# Shaping a minibinder for an SCP2 domain-containing protein

The target, an SCP2 domain-containing protein from Sphingomonadaceae: MTMIFAGPQWIERIKELLARLVTENSDRLAGHHFSLSETFTSVPPDGGTSFWAARIEGGKVRFGDAPDPDADFALVAEQTAALPGAMLIYDGATEQMLKAANDHRRAMIAAGRMTIRVGSHKAPEPIMAVLRELHDSIAKETAV

The starting design, a 64-residue minibinder: MDDDDDDDDDRLRLLFSPFGIALVVALLRAANGDPSSDSFEEVSLEEFDAAWKLIKKIMKKRKR

The predicted pose of the binder on its target:
Amino acid sequence: MTMIFAGPQWIERIKELLARLVTENSDRLAGHHFSLSETFTSVPPDGGTSFWAARIEGGKVRFGDAPDPDADFALVAEQTAALPGAMLIYDGATEQMLKAANDHRRAMIAAGRMTIRVGSHKAPEPIMAVLRELHDSIAKETAV
Amino acid sequence: MDDDDDDDDDRLRLLFSPFGIALVVALLRAANGDPSSDSFEEVSLEEFDAAWKLIKKIMKKRKR
């Protein structure tokens, strides 16, 4: 049994994983900054809203008390709209799996069920490496 | 240069993630002469499709 995507345990876990990854990579991250915000609506079982927001800076991470729509990467989505992507483990995924996930994401954006906001600050390579590991690590714990 | 052609590993799969799409959208906005550092914009379907097309092109070159 695993955590409900975007549920309270999942939110606590992704923050724990990110903090660990940032600490483990603090030297590589010291010269970089990046901020993220994800908000999920219609979260089981009560249909509530959950979020996490983080700022990585100086090889350290801080978590926000509110969603940050001006984060360098900000996502707002209905829980079920984001679920297929959240479950996908990218390590070893086939091109067909990656395409299907992206086709679904496009459909959710077109339907207004998912919104991605992006600023001008591009994620540096060390940040992208951390985000990849974060994603696959939490995805392994999200479903069975 | 041939750096993209020499990288034949799975790390490029990250480009298919929302983070990869976001990265490529940021690059495309910069290339189109939108230099505003304060601009935090929703990714449009047109931008999503352009980023996705570029990502697919990168991946096809790896497979050849």

The site spans target helices, strands and loops. The end of the binder's first helix and the start of its second rest against target residues including Phe73, Tyr90, Leu98 and Met128. A binder loop runs along the target strand from Thr115 to Val118, and the third helix faces the target's Asn102, Arg105, Arg106 and Ile109.

None of these binders has been made or assayed, so every structure and outcome is a computed prediction. Each candidate is built from the best design so far, the current lead, and compared with it.

## Arg13Met

What happens when Arg13, in the first helix, becomes methionine?

The substitution is predicted to be harmless, but brings no gain and is not kept. Arginine hydrogen-bonds to the backbone of target Ala93 and touches Leu98. Methionine loses that bond yet lies against both residues, suggesting that a long nonpolar chain serves about as well.

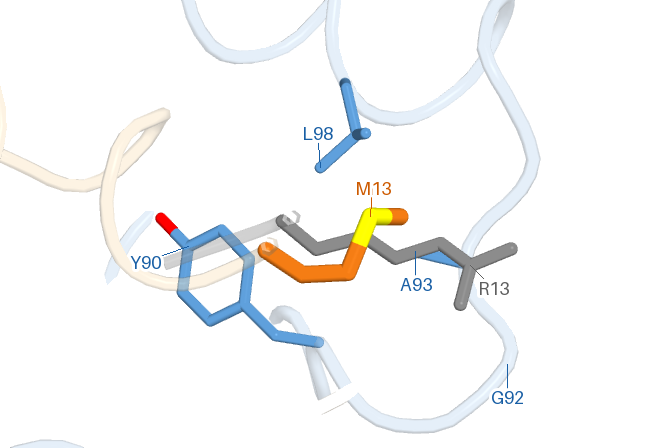
Arg13Met (old side chain gray, new orange) beside target Tyr90, Gly92, Ala93 and Leu98 (blue). Dashes in these pictures mark polar contacts in a single prediction; only those that persist from model to model count as bonds in the text.

## Gly20Asn, Val43Thr and Met59Arg

How does a candidate with Gly20Asn, Val43Thr and Met59Arg fare?

The trio is predicted to be very harmful and is discarded. No reliable bound arrangement emerges. Gly20 and Met59, both helical, only graze target Met128 and Glu95 respectively, whereas loop residue Val43 pairs backbones with target Ile116 and nestles against it and Val118. A hydroxyl may suit that greasy spot poorly, but any of the three could be responsible.

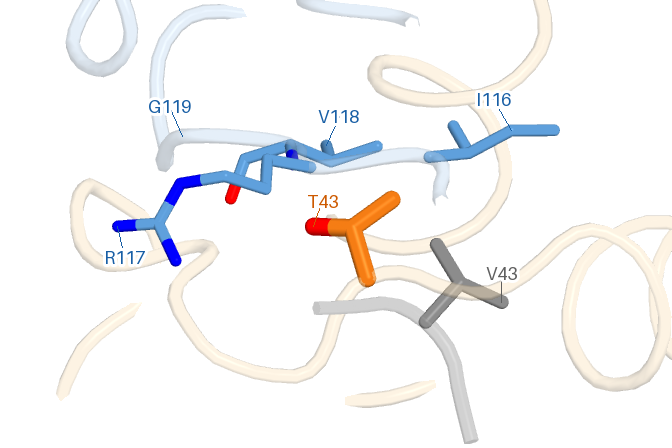
Val43Thr, overlaid on the current lead's pose, with target Ile116, Arg117, Val118 and Gly119.

## Leu14Met, Arg29Ser and Leu45Phe

What about one substitution per helix: Leu14Met, Arg29Ser and Leu45Phe?

This set is predicted to be severely harmful, so the starting design stays. Leu14 rests on target Met128 and Arg132, Arg29 hydrogen-bonds to Val118's backbone, and Leu45 fits against Arg106, Ile109 and Ala110. Serine may fall short or phenylalanine may crowd its neighbors, but the candidate's placement is too uncertain to tell.

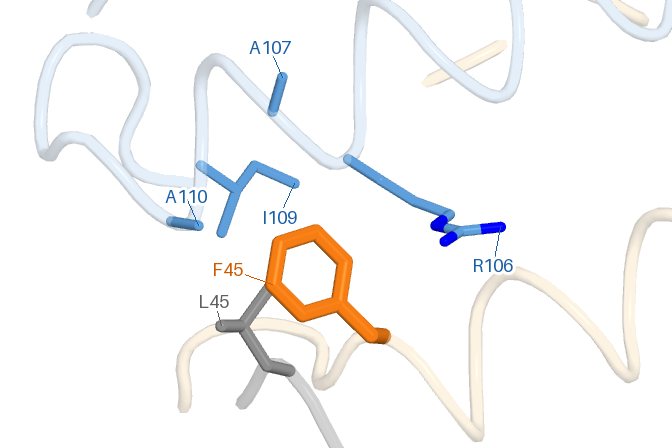
Leu45Phe with target Arg106, Ala107, Ile109 and Ala110.

## Ser37His

Does it matter if Ser37, in the loop, becomes histidine?

Ser37His is predicted to be harmless, and the current lead stands. Serine's backbone hydrogen-bonds to target Ser120, while histidine makes no lasting contact. That bond appears dispensable.

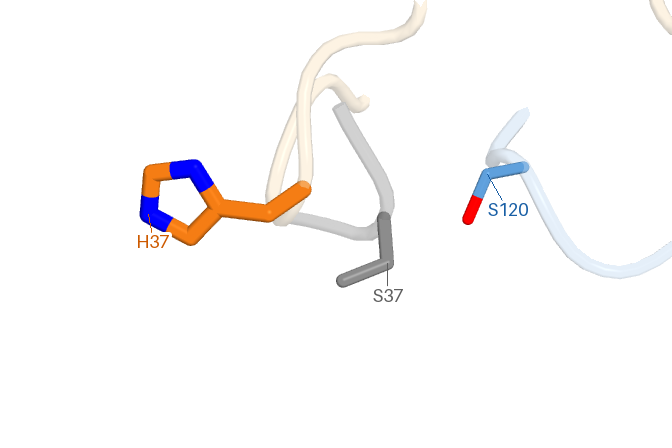
Ser37His near target Ser120.

## Leu14Phe

What does Leu14Phe do in the first helix?

It is predicted to be very helpful, and this candidate becomes the current lead. Phenylalanine keeps leucine's contacts with target Met128 and Arg132 and adds Tyr90, Leu131 and His135. The broad ring probably fills a hollow that leucine only partly occupies. Elsewhere, binder Phe40 loses touch with target Ala71.

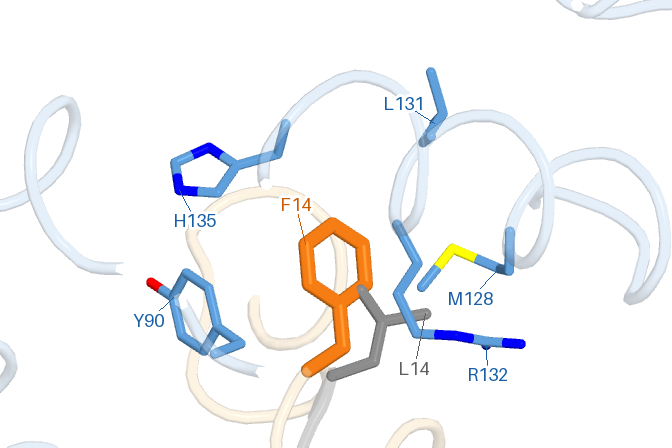
Leu14Phe among target Tyr90, Met128, Leu131, Arg132 and His135.

## Phe40Val

How does the loop respond to Phe40Val?

The substitution is predicted to be helpful and is carried forward. Valine retains phenylalanine's contact with target Asp70 and its backbone hydrogen bond to Arg117, and also settles against Arg117, Val118 and Gly119. Its compact, branched shape favors an extended backbone, which may seat the loop more snugly along the strand. Binder Pro18 also gains contact with target Leu75.

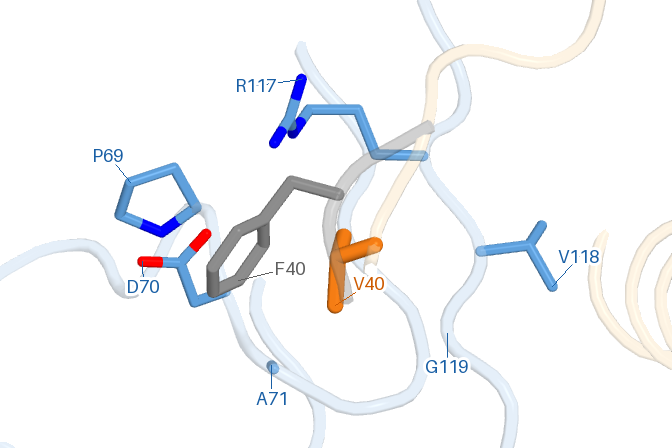
Phe40Val with target Pro69, Asp70, Ala71, Arg117, Val118 and Gly119.

## Asp10Arg, Phe16Leu and Ser37Pro

What follows from combining Asp10Arg, Phe16Leu and Ser37Pro?

Together they are predicted to be strongly harmful and are dropped. In the current lead's first helix, Asp10 sits near the like-charged target Asp91, and Phe16 touches Leu98 while its backbone bonds to Arg105. Ser37 now only brushes target Ser120. The candidate has no dependable docked position, and this result alone cannot assign blame.

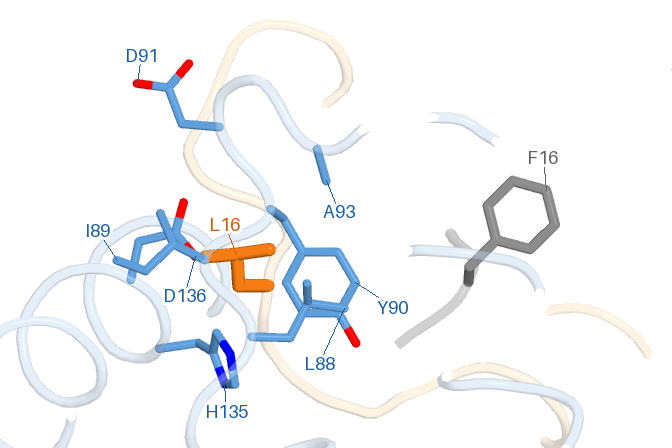
Phe16Leu, overlaid on the current lead's pose, with target residues including Tyr90, Asp91, Ala93 and His135.

## Phe48Tyr, Trp52Tyr and Lys63Arg

How do Phe48Tyr and Trp52Tyr in the third helix fare alongside Lys63Arg in the tail?

The combination is predicted to be helpful, and all three join the current lead. Tyr48 keeps phenylalanine's packing against target Arg105, Arg106 and Ile109 and adds hydrogen bonds to Asn102 and Arg105. Tyr52 touches Asn102 but gives up tryptophan's contact with Lys99. Arg63 forms a salt bridge with target Glu95, which Lys63 no longer holds steadily. The added polar pairing plausibly suits this charged face, though the credit cannot be divided.

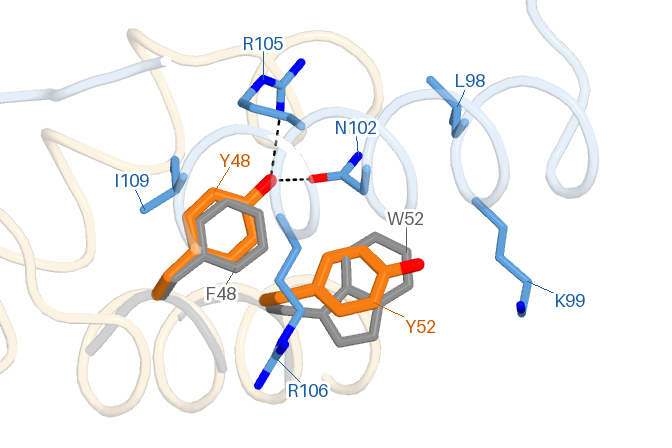
Phe48Tyr and Trp52Tyr against target Leu98, Lys99, Asn102, Arg105, Arg106 and Ile109.

## Phe16Leu

What does Phe16Leu do by itself?

Alone it is predicted to be harmless, though it is not adopted. Leucine loses the ring's packing against target Asn102 but keeps the Leu98 contact and the backbone hydrogen bonds to Asn102 and Arg105. A ring seems optional here.

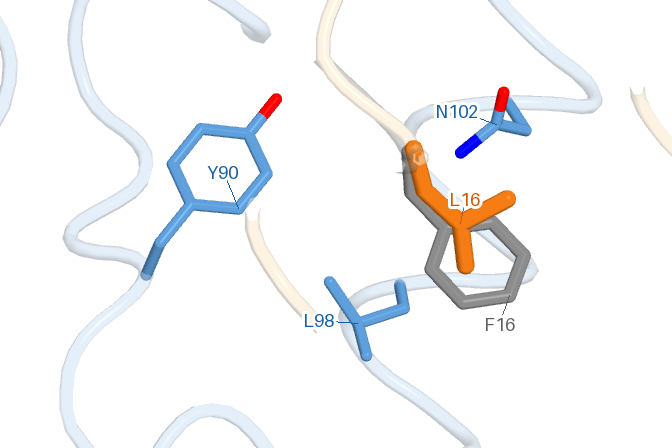
Phe16Leu with target Tyr90, Leu98 and Asn102.

## Ser37Pro

And Ser37Pro by itself?

This one is predicted to be very harmful and is rejected. Serine scarcely touches target Ser120, yet with proline no trustworthy complex is found. Since histidine is tolerated, the likely cause is proline's rigid backbone distorting the loop. This could also account for the earlier result with Asp10Arg and Phe16Leu.

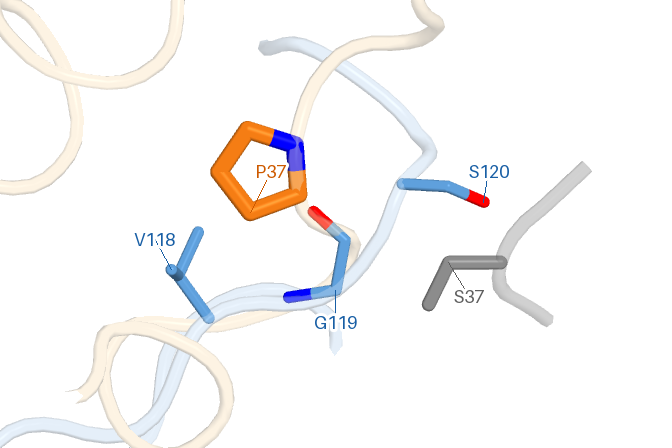
Ser37Pro, overlaid on the current lead's pose, near target Val118, Gly119 and Ser120.

## Ser17Asn

What comes of Ser17Asn, between the first two helices?

It is predicted to be harmless and leaves the current lead in place. Asparagine touches target Tyr90, as serine does, and adds a hydrogen bond to His135. Binder Arg11 gains contact with target Arg132, while binder Phe19 loses Met128, so the shifts may cancel.

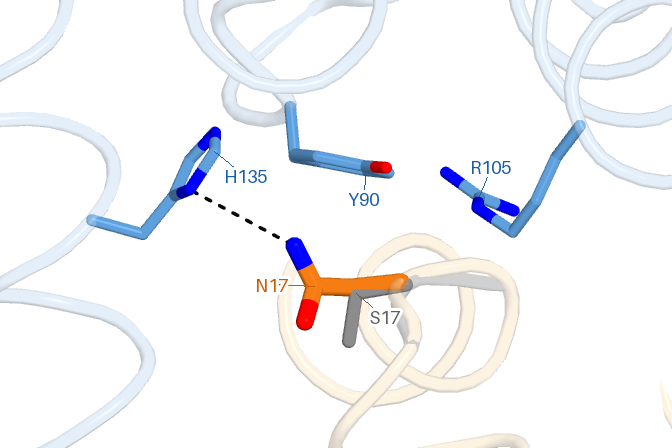
Ser17Asn with target Tyr90, Arg105 and His135.

## Ser17Thr, Phe19Val and Leu23Gln

What if Ser17Thr comes with Phe19Val and Leu23Gln in the second helix?

The group is predicted to be harmless overall and is not kept. Thr17 stays against target Tyr90. Phe19 touches target Leu36, Phe73, Met128 and Leu131, whereas valine reaches only Phe73. Gln23 keeps leucine's contact with target Met128 and trades Lys122 for a hydrogen bond to Ala123's backbone. The contacts do not make clear why so much lost packing is tolerated.

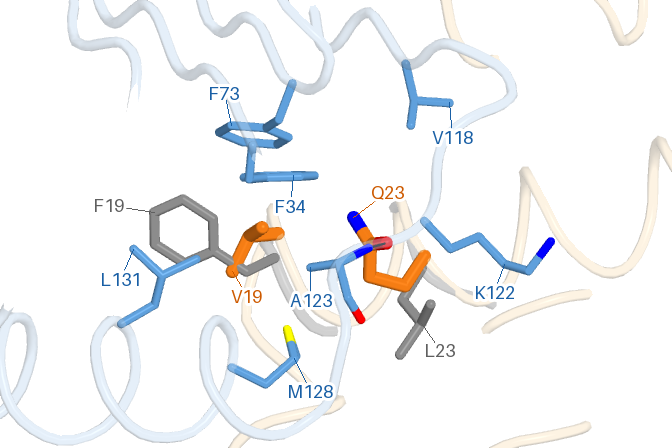
Phe19Val and Leu23Gln with target Phe34, Phe73, Val118, Lys122, Ala123, Met128 and Leu131.

## Phe19Val

How does Phe19Val behave without those companions?

Again the substitution is predicted to be harmless, and Phe19 stays. Valine keeps target Phe73 and Leu131, loses Leu36 and Met128, and picks up Phe34. This nonpolar patch apparently accepts more than one size of side chain.

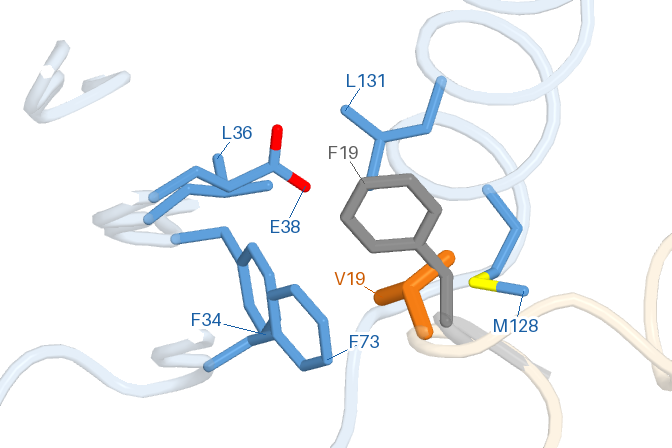
Phe19Val among target Phe34, Leu36, Glu38, Phe73, Met128 and Leu131.

## Arg11Gln

Does Arg11Gln, in the first helix, change anything?

It is predicted to be harmless, with no advantage to carry forward. Both side chains merely skim target Glu125 and Arg132, so the charge probably matters little.

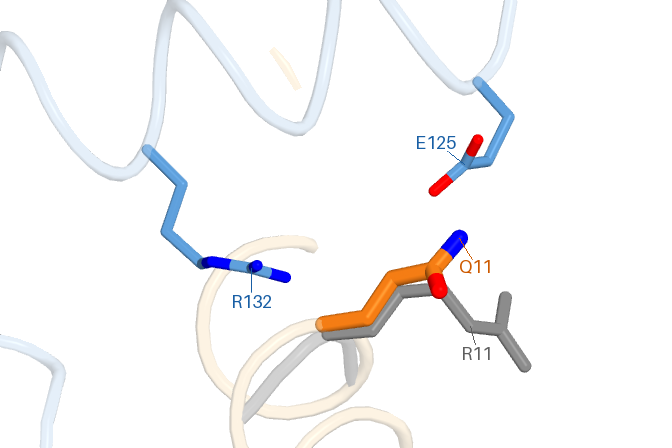
Arg11Gln near target Glu125 and Arg132.

## Asp10Arg

What is the effect of Asp10Arg alone?

The charge reversal is predicted to be harmless, and the current lead holds. Arginine replaces the like-charge pairing with target Asp91 with packing and a salt bridge. The lack of gain may reflect water screening charges at the interface's edge.

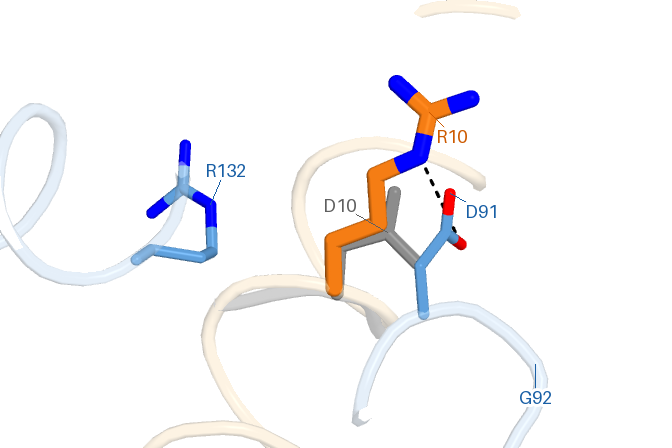
Asp10Arg with target Asp91, Gly92 and Arg132.

## Glu42Asn

What does Glu42Asn do in the loop?

This too is predicted to be harmless and is not adopted. Asparagine keeps glutamate's contact with target Thr115 and adds a hydrogen bond to Arg117, which may simply replace bonds to water.

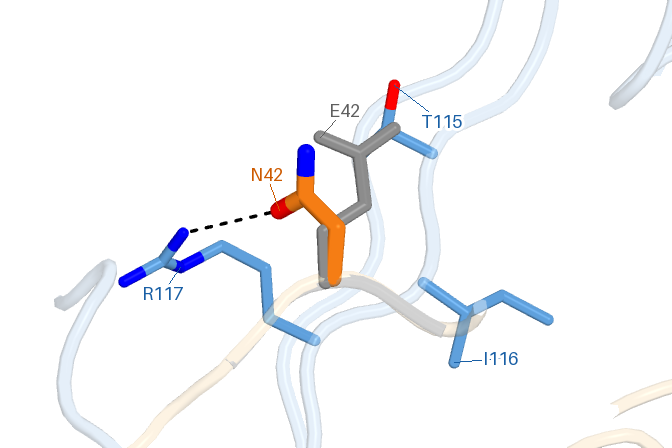
Glu42Asn beside target Thr115, Ile116 and Arg117.

## Arg29Tyr, Glu42Gln and Val43Ile

How does a candidate with Arg29Tyr, Glu42Gln and Val43Ile compare?

The three are predicted to be harmful and are set aside. Tyr29 loses arginine's hydrogen bond to the backbone of target Val118 and hardly reaches that residue. Gln42 still touches target Thr115, and Ile43 preserves valine's backbone pairing and packing. The lost bond is the most visible suspect, but no candidate isolates it.

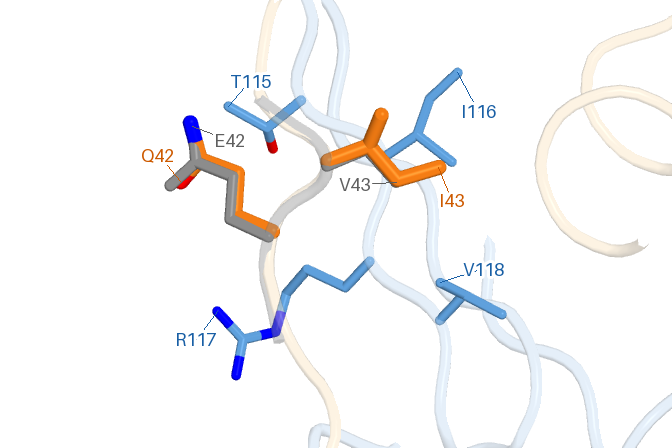
Val43Ile and Glu42Gln along target Thr115, Ile116, Arg117 and Val118.

## The resulting design

The best design carries Leu14Phe, Phe40Val, Phe48Tyr, Trp52Tyr and Lys63Arg. It is predicted to be far better than the start, with a confidently modelled interface.

Its sequence: MDDDDDDDDDRLRFLFSPFGIALVVALLRAANGDPSSDSVEEVSLEEYDAAYKLIKKIMKKRRR

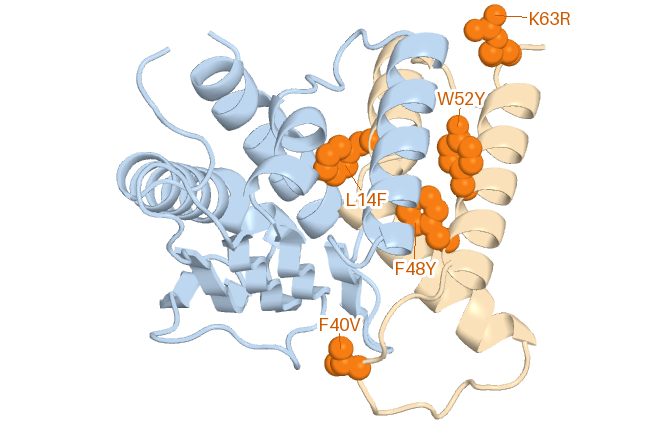
The final complex, with the target pale blue, the binder pale orange and substituted side chains as orange spheres.

## What this target wants from a binder

The predictions favor phenylalanine at binder position 14, between target Tyr90, Met128, Leu131, Arg132 and His135. They also favor compact valine at 40, in a loop whose backbone bonds to target Ile116, Arg117 and Val118 through positions 43, 40 and 41 respectively. Tyrosines at 48 and 52 with arginine at 63 are favored as a set, facing target Asn102, Arg105 and Glu95.

Binder positions 13, 16 and 19 tolerate the nonpolar replacements tried, while new polar contacts at 10, 17 and 42 bring no predicted gain. Arg29, Val43 and Leu45 are prudent to keep, although the evidence comes only from combined substitutions. The clearest thing to avoid is proline at 37, where the loop's shape seems to matter more than its contact with the target.